The target is the anti-sigma factor antagonist from a Planctomycetota bacterium.

Target sequence: MAELFRTQPVEGSHERYELSLSGRIYADSAPALKEHLIGLADKGLKQLLVDGSELEQIDSSGLNVFVHLLKKIRPEGGKIVFYGLNDNIRRVFSITKLETVMGVEADRAAAAGSLGS

Starting antibody Fv, numbered sequentially along each chain: VH: DVQLQESGPSLVKPSQTLSLTCSVTGDSIKDKALSWIRKFPGNRLEYMGYVLIADFPVYNPSLKSRISITRDTSKNQYYLDLNSVTTEDTATYYCANGNGDYWGQGTLVTVSA VL: DIVLTQSPATLSVTPGNSVSLSCRASQSIRNYLHWYQQKSHESPRLLIKFASTLVSGIPSRFSGSGSGTDFTLSINSVETEDFGMYFCQQEFNPHLTFGGGTKLEIK

In silico complex, binder last:
């Protein structure tokens, strides 16, 4: 399997992680991504910064991963912010109204800023 | 051709629960968002809340203790429950899709003793 | 809550003339503002999304402008079918709110 996602902690934080997505996130890859991210949430992840600059496509199975993660972290003040999304994926976030509950920013600096300190 | 239709009681007594259904035809609701909006006498609109994919609700804070928005994807329906109604809840109730392109026709609900 | 203030409350116009309707937000909402029309006994109809994007099927005499806190809906050469209520609505945060509306009526 081509590397579709990679995570790493943000320097100096135990609660903030950066996730890099690439390729197509569909029903066949979504379960592995979900298991990984929920596992990080169980270990204290509160803030997720998502680099989507190499993400080509994502379907409802992929989007549901992030909704489930948000459900888990939101009671603790958790946040998810995406950046670098292509126009097609940004349109999907608008149509599904996911951008009302998850951040969508143009670049990493804006996305990191929206997560706060 | 997407269509939305509200259904439910037109008269509800104070203190009861108002329950409405939004039936959707022409598209699956599985991966969609849906909103409930109401219009009071005097033409004021209020966004009540919406439900996202994976049954994730977002509620108007003023209603959060009384409102529930749910769905049944096998029936292609969304539901609104509003508890403990008063005459102030008399309004025309609408369902609308996530981006506001399609609205139901609306159903007038009167709260009266 | 983000408060949207629409002015005027009522705007009287003779068909053929042009009008502008105002919506002011209590804080910056960038371009996350939509405009709806509602005629008597009808459901709201989306006209403009994201301040200035005309919805497919809406006549080109409708246009929107503004960003931040001050927004305008313009109707060039008003037609008789344009009379009714106009609402702005913001989608900047999860607590979606409507403005109080402007009634467009025949002069």
């Amino acid at each position: 399997m081509a590397e579709l996602f990679r995570t790493q902690p943000v320097e100096g934080s135990h609660e903030r992680y950066e996730l890099s997505l690439s390729g197509r996130i569909y029903a066949d890859s979504a379960p592995a991504l979900k298991e990984h991210l929920i596992g990080l949430a169980d270990k204290g992840l509160k803030q997720l910064l998502v680099d989507g600059s190499e993400l080509e496509q994502i379907d409802s199975s992929g989007l549901n991963v992030f909704v489930h993660l948000l459900k888990k972290i939101r009671p603790e003040g958790g946040k998810i912010v995406f950046y670098g999304l292509n126009d097609n994926i940004r349109r999907v976030f608008s149509i599904t109204k996911l951008e009302t509950v998850m951040g969508v920013e143009a670049d990493r600096a804006a996305a990191a800023g929206s997560l706060g300190s | 051709d997407v269509q939305l239709q509200e259904s439910g009681p037109s008269l509800v007594k104070p203190s009861q629960t108002l329950s409405l259904t939004c039936s959707v035809t022409g598209d699956s609701i599985k991966d969609k968002a849906l909103s409930w909006i109401r219009k009071f006498p005097g033409n004021r609109l209020e966004y009540m809340g919406y439900v996202l994919i994976a049954d994730f609700p977002v509620y108007n804070p003023s209603l959060k203790s009384r409102i529930s928005i749910t769905r049944d994807t096998s029936k292609n329906q969304y539901y609104l429950d509003l508890n403990s109604v008063t005459t102030e809840d008399t309004a025309t109730y609408y369902c609308a899709n996530g981006n506001g392109d399609y609205w139901g026709q609306g159903t007038l609900v009167t709260v009266s003793a | 809550d983000i408060v949207l203030t629409q002015s005027p409350a009522t705007l009287s116009v003779t068909p053929g003339n042009s009008v502008s309707l105002s919506c002011r937000a209590s804080q910056s909402i960038r371009n996350y503002l939509h405009w709806y029309q509602q005629k008597s006994h009808e459901s709201p109809r989306l006209l403009i999304k994201f301040a200035s994007t005309l919805v497919s099927g809406i006549p080109s005499r409708f246009s929107g402008s503004g960003s931040g806190t001050d927004f305008t809906l313009s109707i060039n050469s008003v037609e008789t079918e344009d009379f009714g209520m106009y609402f702005c609505q913001q989608e900047f945060n999860p607590h979606l709110t409507f403005g109080g509306g402007t009634k467009l009526e025949i002069k």

All structures and binding outcomes here are computational predictions, and none has been measured.

## Heavy-chain F56H

Heavy-chain F56H is predicted to impair binding severely compared with the starting design, our initial reference. In CDR-H2, Phe56 rests against the target's Val67, Leu70, Lys71, Arg74 and Val101. Histidine is smaller and more polar, which probably suits this largely greasy helical surface poorly, though the variant yields no reliable model of the complex.

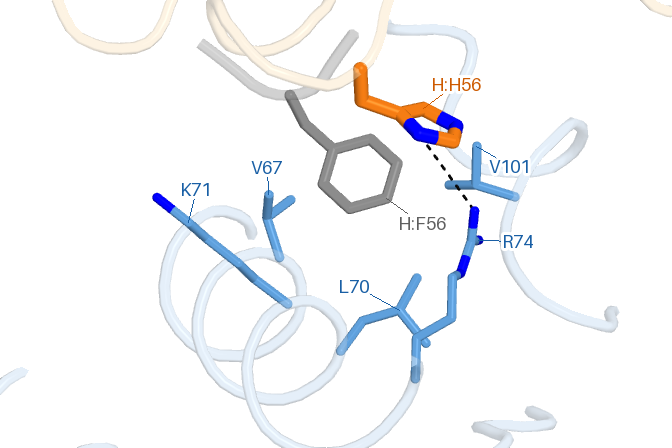
Heavy-chain F56H beside target Val67, Leu70, Lys71, Arg74 and Val101, with the old side chain gray, the new one orange and target residues blue. Only one of the repeated predictions is pictured each time, with dashes for its possible hydrogen bonds; the text goes by what most predictions agree on, which may be fewer bonds.

## Heavy-chain Y50N

With Y50N, also in CDR-H2, the antibody is expected to be a much weaker binder. Heavy-chain Tyr50 leans on target Lys97 and hydrogen-bonds to target Thr100. The variant's placement is uncertain, but asparagine is likely too short to do both jobs.

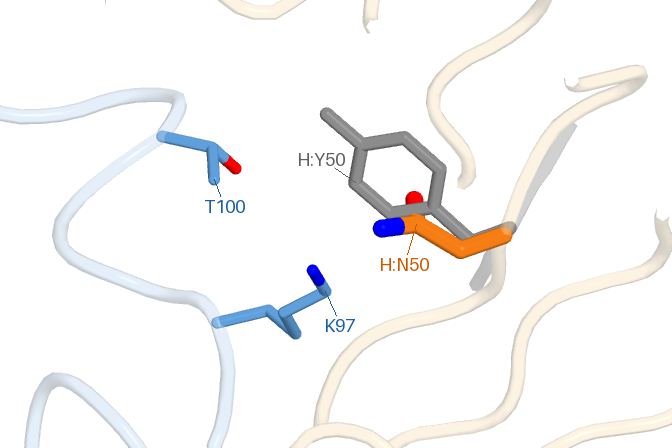
Heavy-chain Y50N with target Lys97 and Thr100.

## Light-chain E91L

The CDR-L3 substitution E91L is predicted to impair binding sharply. Light-chain Glu91 forms a salt bridge with target Lys97 and touches target Thr100, while sitting near the like charge of target Glu99. Leucine would remove that repulsion, but also the salt bridge, perhaps leaving a hydrophobic group among charges. No dependable structure emerges to confirm this.

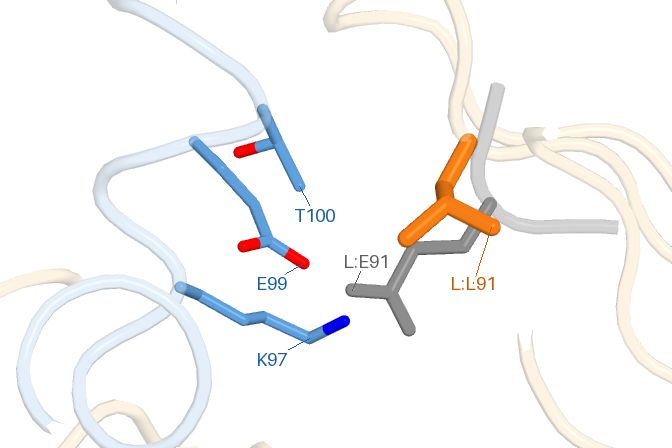
Light-chain E91L with target Lys97, Glu99 and Thr100.

## Heavy-chain G98N

The G98N variant is expected to be a weaker binder. In CDR-H3, Gly98 hydrogen-bonds through its backbone to target Lys97. Asparagine bonds to target Ser60 instead, and the antibody docks differently, suggesting that the original arrangement has little room for this side chain.

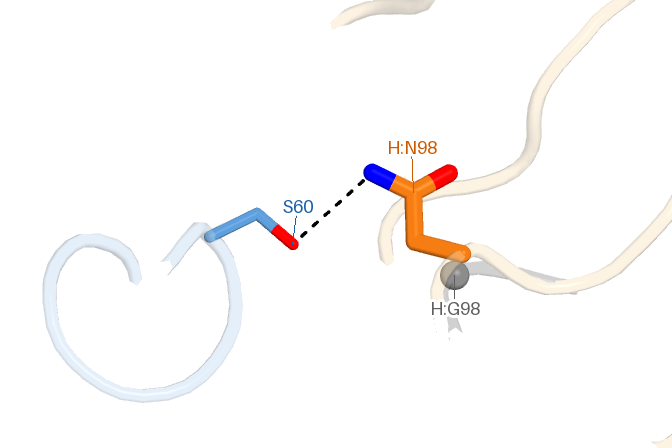
Heavy-chain G98N near target Ser60, with the old binder overlaid on the new pose.

## Heavy-chain G100N

G100N, also in CDR-H3, is predicted to improve binding. Heavy-chain Gly100 has no consistent contact with the target, whereas asparagine hydrogen-bonds to target Lys97. Heavy-chain Tyr50 also settles against target Thr100. An extra polar partner for the lysine plausibly explains the gain, and this variant becomes the reference.

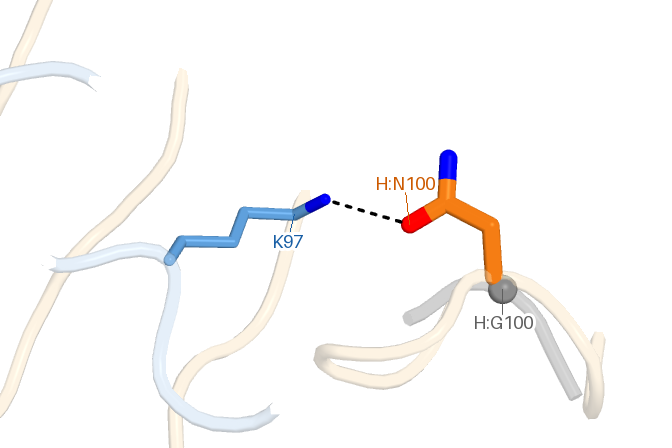
Heavy-chain G100N with target Lys97.

## Heavy-chain Y50R

Added to the new reference, Y50R is predicted to impair binding. Arginine still lies against target Lys97, but brings a like charge close and gives up tyrosine's contacts with target Thr100. Heavy-chain Asp31 and Gly98 lose their hydrogen bonds too. These costs seem to outweigh new contacts from heavy-chain Phe56 to target Val101 and heavy-chain Asn99 to target Lys97.

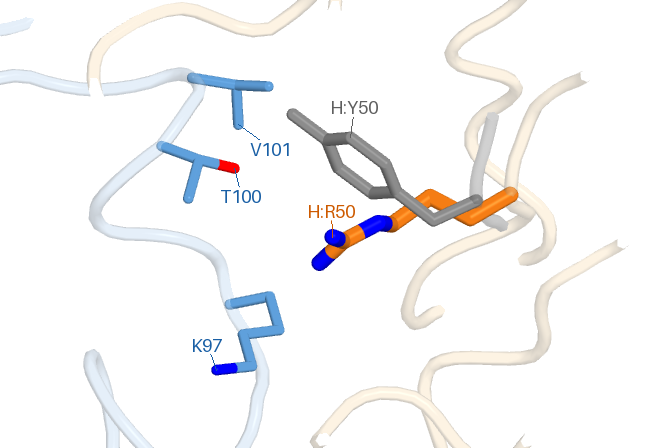
Heavy-chain Y50R with target Lys97, Thr100 and Val101.

## Heavy-chain L52P

A much weaker binder is expected from L52P. In CDR-H2, Leu52 nestles against target Lys97 and Val101. Proline has less reach and restricts the backbone, so lost packing or a distorted loop could be responsible. The variant cannot be placed reliably enough to tell.

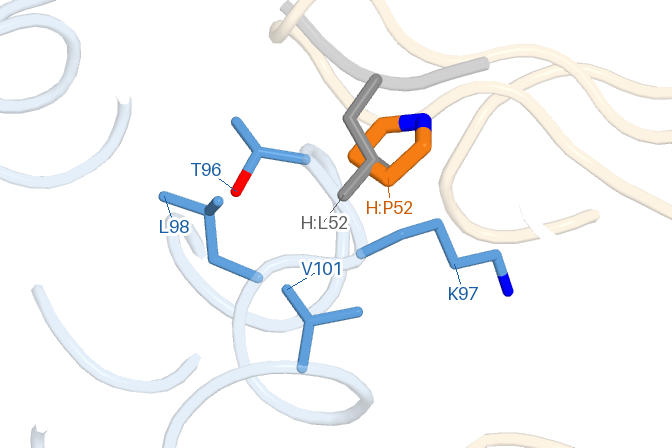
Heavy-chain L52P with target Thr96, Lys97, Leu98 and Val101.

## Heavy-chain I53Y

I53Y is predicted to impair binding greatly. Heavy-chain Ile53 fits against the target's Leu63, Asn64, Val67 and Leu98, a mostly hydrophobic patch. No convincing binding mode appears with tyrosine, whose long ring and polar tip may be more than this site can accommodate.

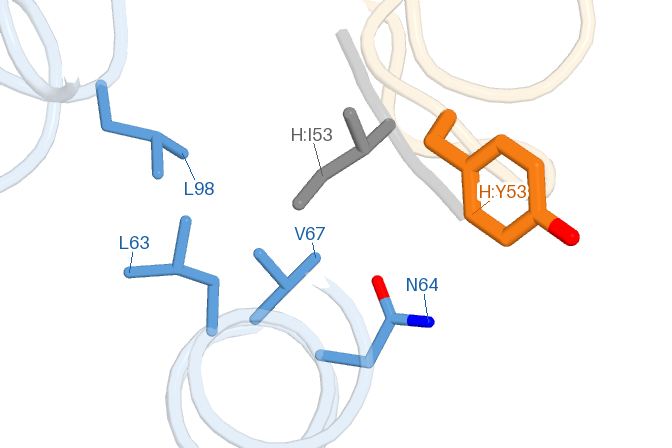
Heavy-chain I53Y overlaid on the earlier design's pose, with target Leu63, Asn64, Val67 and Leu98.

## Heavy-chain L52S

The L52S variant is expected to be a far weaker binder. Small, polar serine is unlikely to reproduce leucine's packing against target Lys97 and Val101, although its own contacts are unresolved. Since serine lacks proline's backbone constraint, lost packing is the simpler explanation for both results.

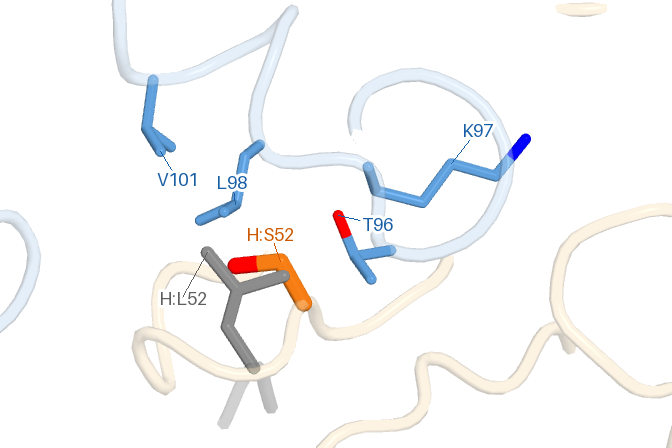
Heavy-chain L52S with target Thr96, Lys97, Leu98 and Val101.

## Light-chain R30K

In CDR-L1, R30K is predicted to impair binding severely. Light-chain Arg30 makes a salt bridge with Glu105 on a target strand. Lysine keeps the charge, yet the complex no longer models reliably. Arginine's longer reach and broad hydrogen-bonding head may be what matters.

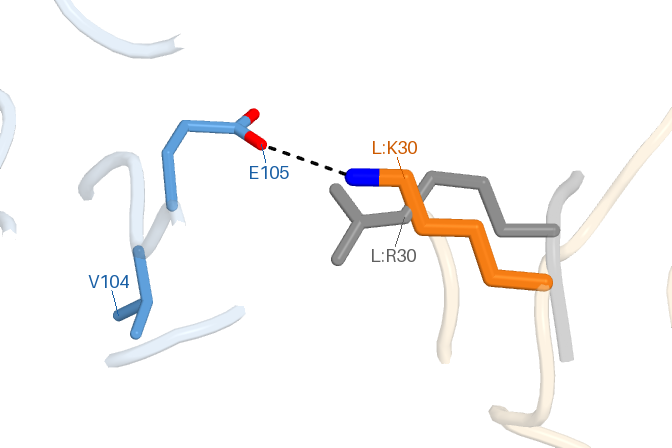
Light-chain R30K with target Val104 and Glu105.

## Heavy-chain F56V

F56V is expected to give a much weaker binder. Where the reference's phenylalanine spans target Val67, Leu70, Lys71 and Arg74, valine only grazes Val67. Heavy-chain Asp31 also lets go of target Ser60, and heavy-chain Ile53 of target Leu98. Taken with F56H, this suggests that the position needs both size and hydrophobicity.

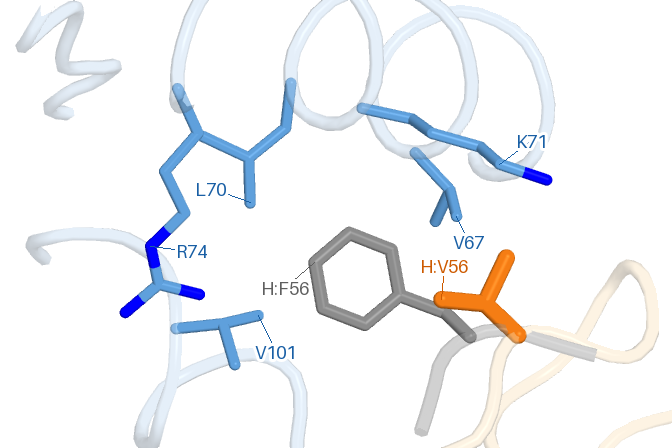
Heavy-chain F56V with target Val67, Leu70, Lys71, Arg74 and Val101.

## Heavy-chain A33Q

The CDR-H1 substitution A33Q is predicted to impair binding heavily. In the reference, the methyl group of heavy-chain Ala33 tucks against target Thr96 and Lys97. Glutamine probably crowds this close approach, though there is no trustworthy model of where it ends up.

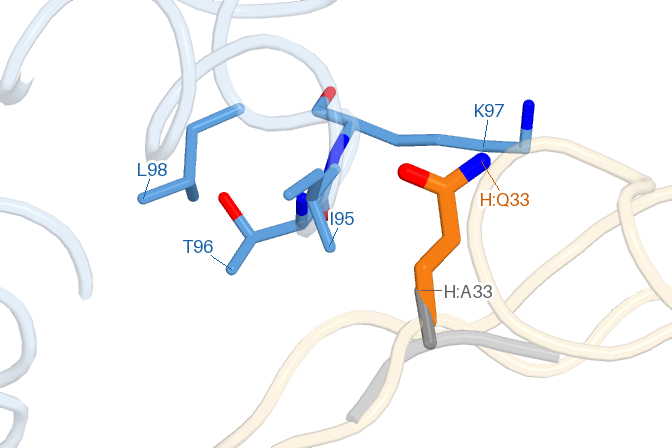
Heavy-chain A33Q overlaid on the earlier design's pose, with target Ile95, Thr96, Lys97 and Leu98.

## Heavy-chain L52A

With L52A, the antibody is expected to be a far weaker binder. Its docking is uncertain, but alanine, though nonpolar, is presumably too short to cover target Lys97 and Val101. Proline, serine and alanine all point to a need for leucine's bulk here.

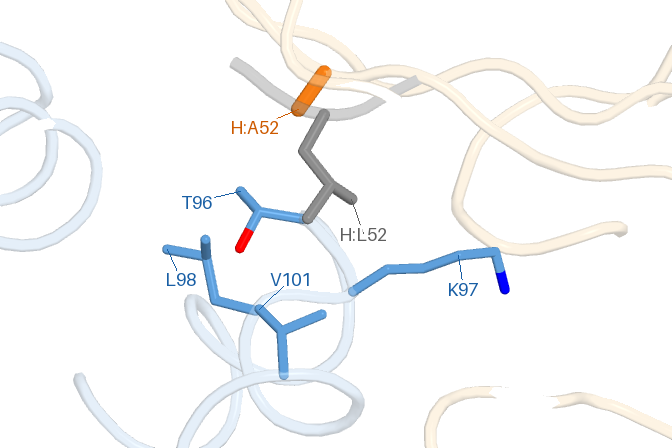
Heavy-chain L52A overlaid on the earlier design's pose, with target Thr96, Lys97, Leu98 and Val101.

## Light-chain E91D

E91D is predicted to impair binding. In the current reference, light-chain Glu91 no longer shows its salt bridge to target Lys97, but still touches target Thr100. The shorter aspartate loses that contact while staying near the negative target Glu99, and heavy-chain Tyr50 also loses its packing against that threonine. Alongside E91L, this suggests that glutamate's length and polarity both count.

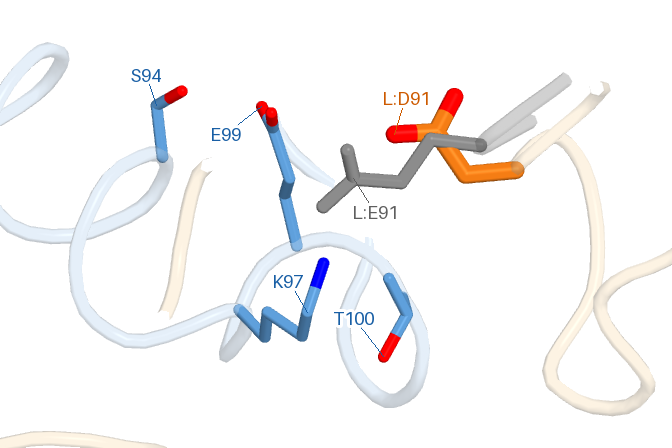
Light-chain E91D with target Ser94, Lys97, Glu99 and Thr100.

## Light-chain P94E

The CDR-L3 variant P94E is expected to be a stronger binder. Proline only brushes target Arg74, Thr100 and Val101. Glutamate forms a salt bridge with that arginine, and its backbone hydrogen-bonds to the backbone of target Thr100, perhaps using the amide hydrogen that proline lacks. These gains apparently outweigh the packing lost between heavy-chain Ala33 and target Lys97, and between heavy-chain Tyr50 and target Thr100. P94E joins heavy-chain G100N in the reference.

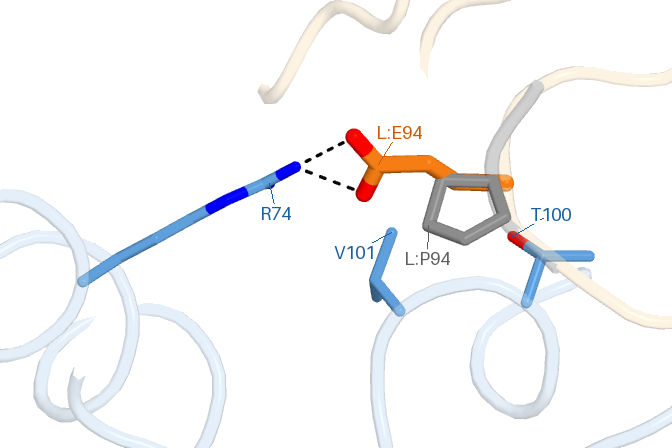
Light-chain P94E with target Arg74, Thr100 and Val101.

## Heavy-chain Y50S

Y50S is predicted to impair binding sharply. Serine scarcely reaches target Lys97 and loses tyrosine's hydrogen bond to target Thr100, although heavy-chain Ala33 regains contact with the lysine. Like asparagine and arginine, it seems unable to replace a broad ring tipped with a hydroxyl.

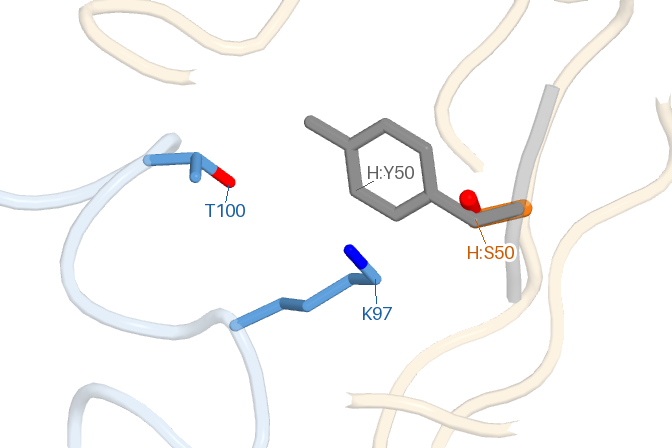
Heavy-chain Y50S with target Lys97 and Thr100.

## Light-chain Y32K

In CDR-L1, Y32K is predicted to improve binding, and the variant becomes the reference. Tyrosine skims target Glu99 and Val104, while lysine makes only glancing contact with Glu99. The contacts alone do not explain the gain. A positive charge may offset the repulsion between target Glu99 and light-chain Glu91, but no salt bridge appears.

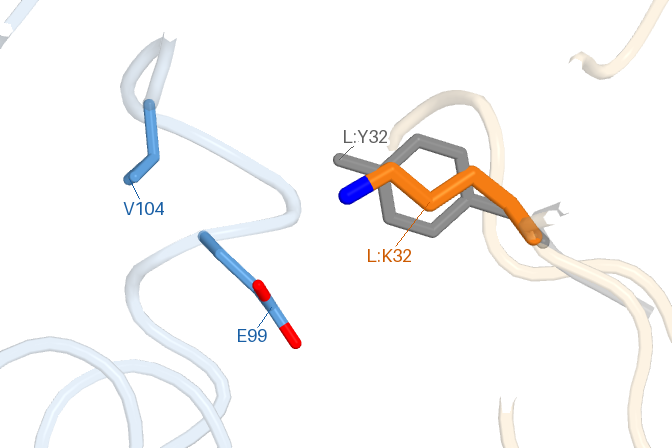
Light-chain Y32K with target Glu99 and Val104.

## The resulting design

The best design combines heavy-chain G100N with light-chain Y32K+P94E. It is expected to be a much stronger binder than the starting antibody, and its interface is modelled with confidence.

Final sequence: VH: DVQLQESGPSLVKPSQTLSLTCSVTGDSIKDKALSWIRKFPGNRLEYMGYVLIADFPVYNPSLKSRISITRDTSKNQYYLDLNSVTTEDTATYYCANGNNDYWGQGTLVTVSA VL: DIVLTQSPATLSVTPGNSVSLSCRASQSIRNKLHWYQQKSHESPRLLIKFASTLVSGIPSRFSGSGSGTDFTLSINSVETEDFGMYFCQQEFNEHLTFGGGTKLEIK

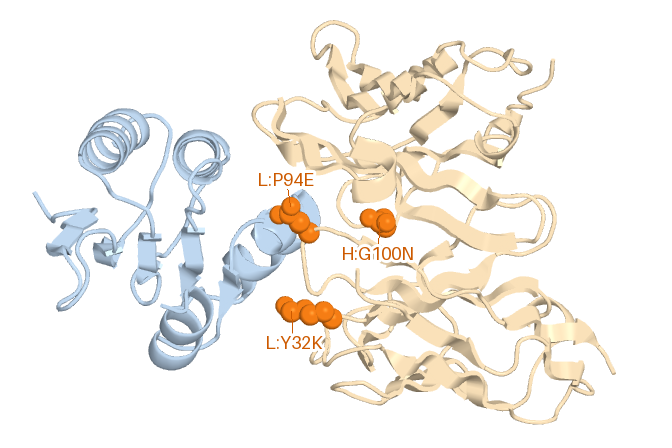
The whole final complex, with the target pale blue, the binder pale orange and side chains that differ from the start as orange spheres.

## What this target wants

The predictions favor a hydrophobic core supplied by CDR-H2. Heavy-chain Ile53 and Phe56 cover the helical patch around target Val67 with a branched aliphatic side chain and a large nonpolar ring. Heavy-chain Leu52 provides bulk against target Lys97 and Val101, while heavy-chain Tyr50 combines packing on that lysine with a hydrogen bond to target Thr100.

Around this core, they favor polar partners with enough reach: light-chain Arg30 for target Glu105, light-chain Glu94 for target Arg74, and light-chain Glu91 against target Thr100. Heavy-chain Asp31 and the backbones of heavy-chain Ala54 and Gly98 add hydrogen bonds. All the predicted gains come from positions that had little target contact. The reasons are less certain for light-chain Lys32 and for heavy-chain Asn100, whose bond to target Lys97 is not evident in the final model.

The predictions argue against shrinking or adding polarity to the core, putting arginine at heavy-chain position 50, or enlarging heavy-chain Ala33 and Gly98. Even substitutions that preserve charge at light-chain Arg30 and Glu91 are predicted to impair binding, so side-chain length and shape deserve as much care as charge.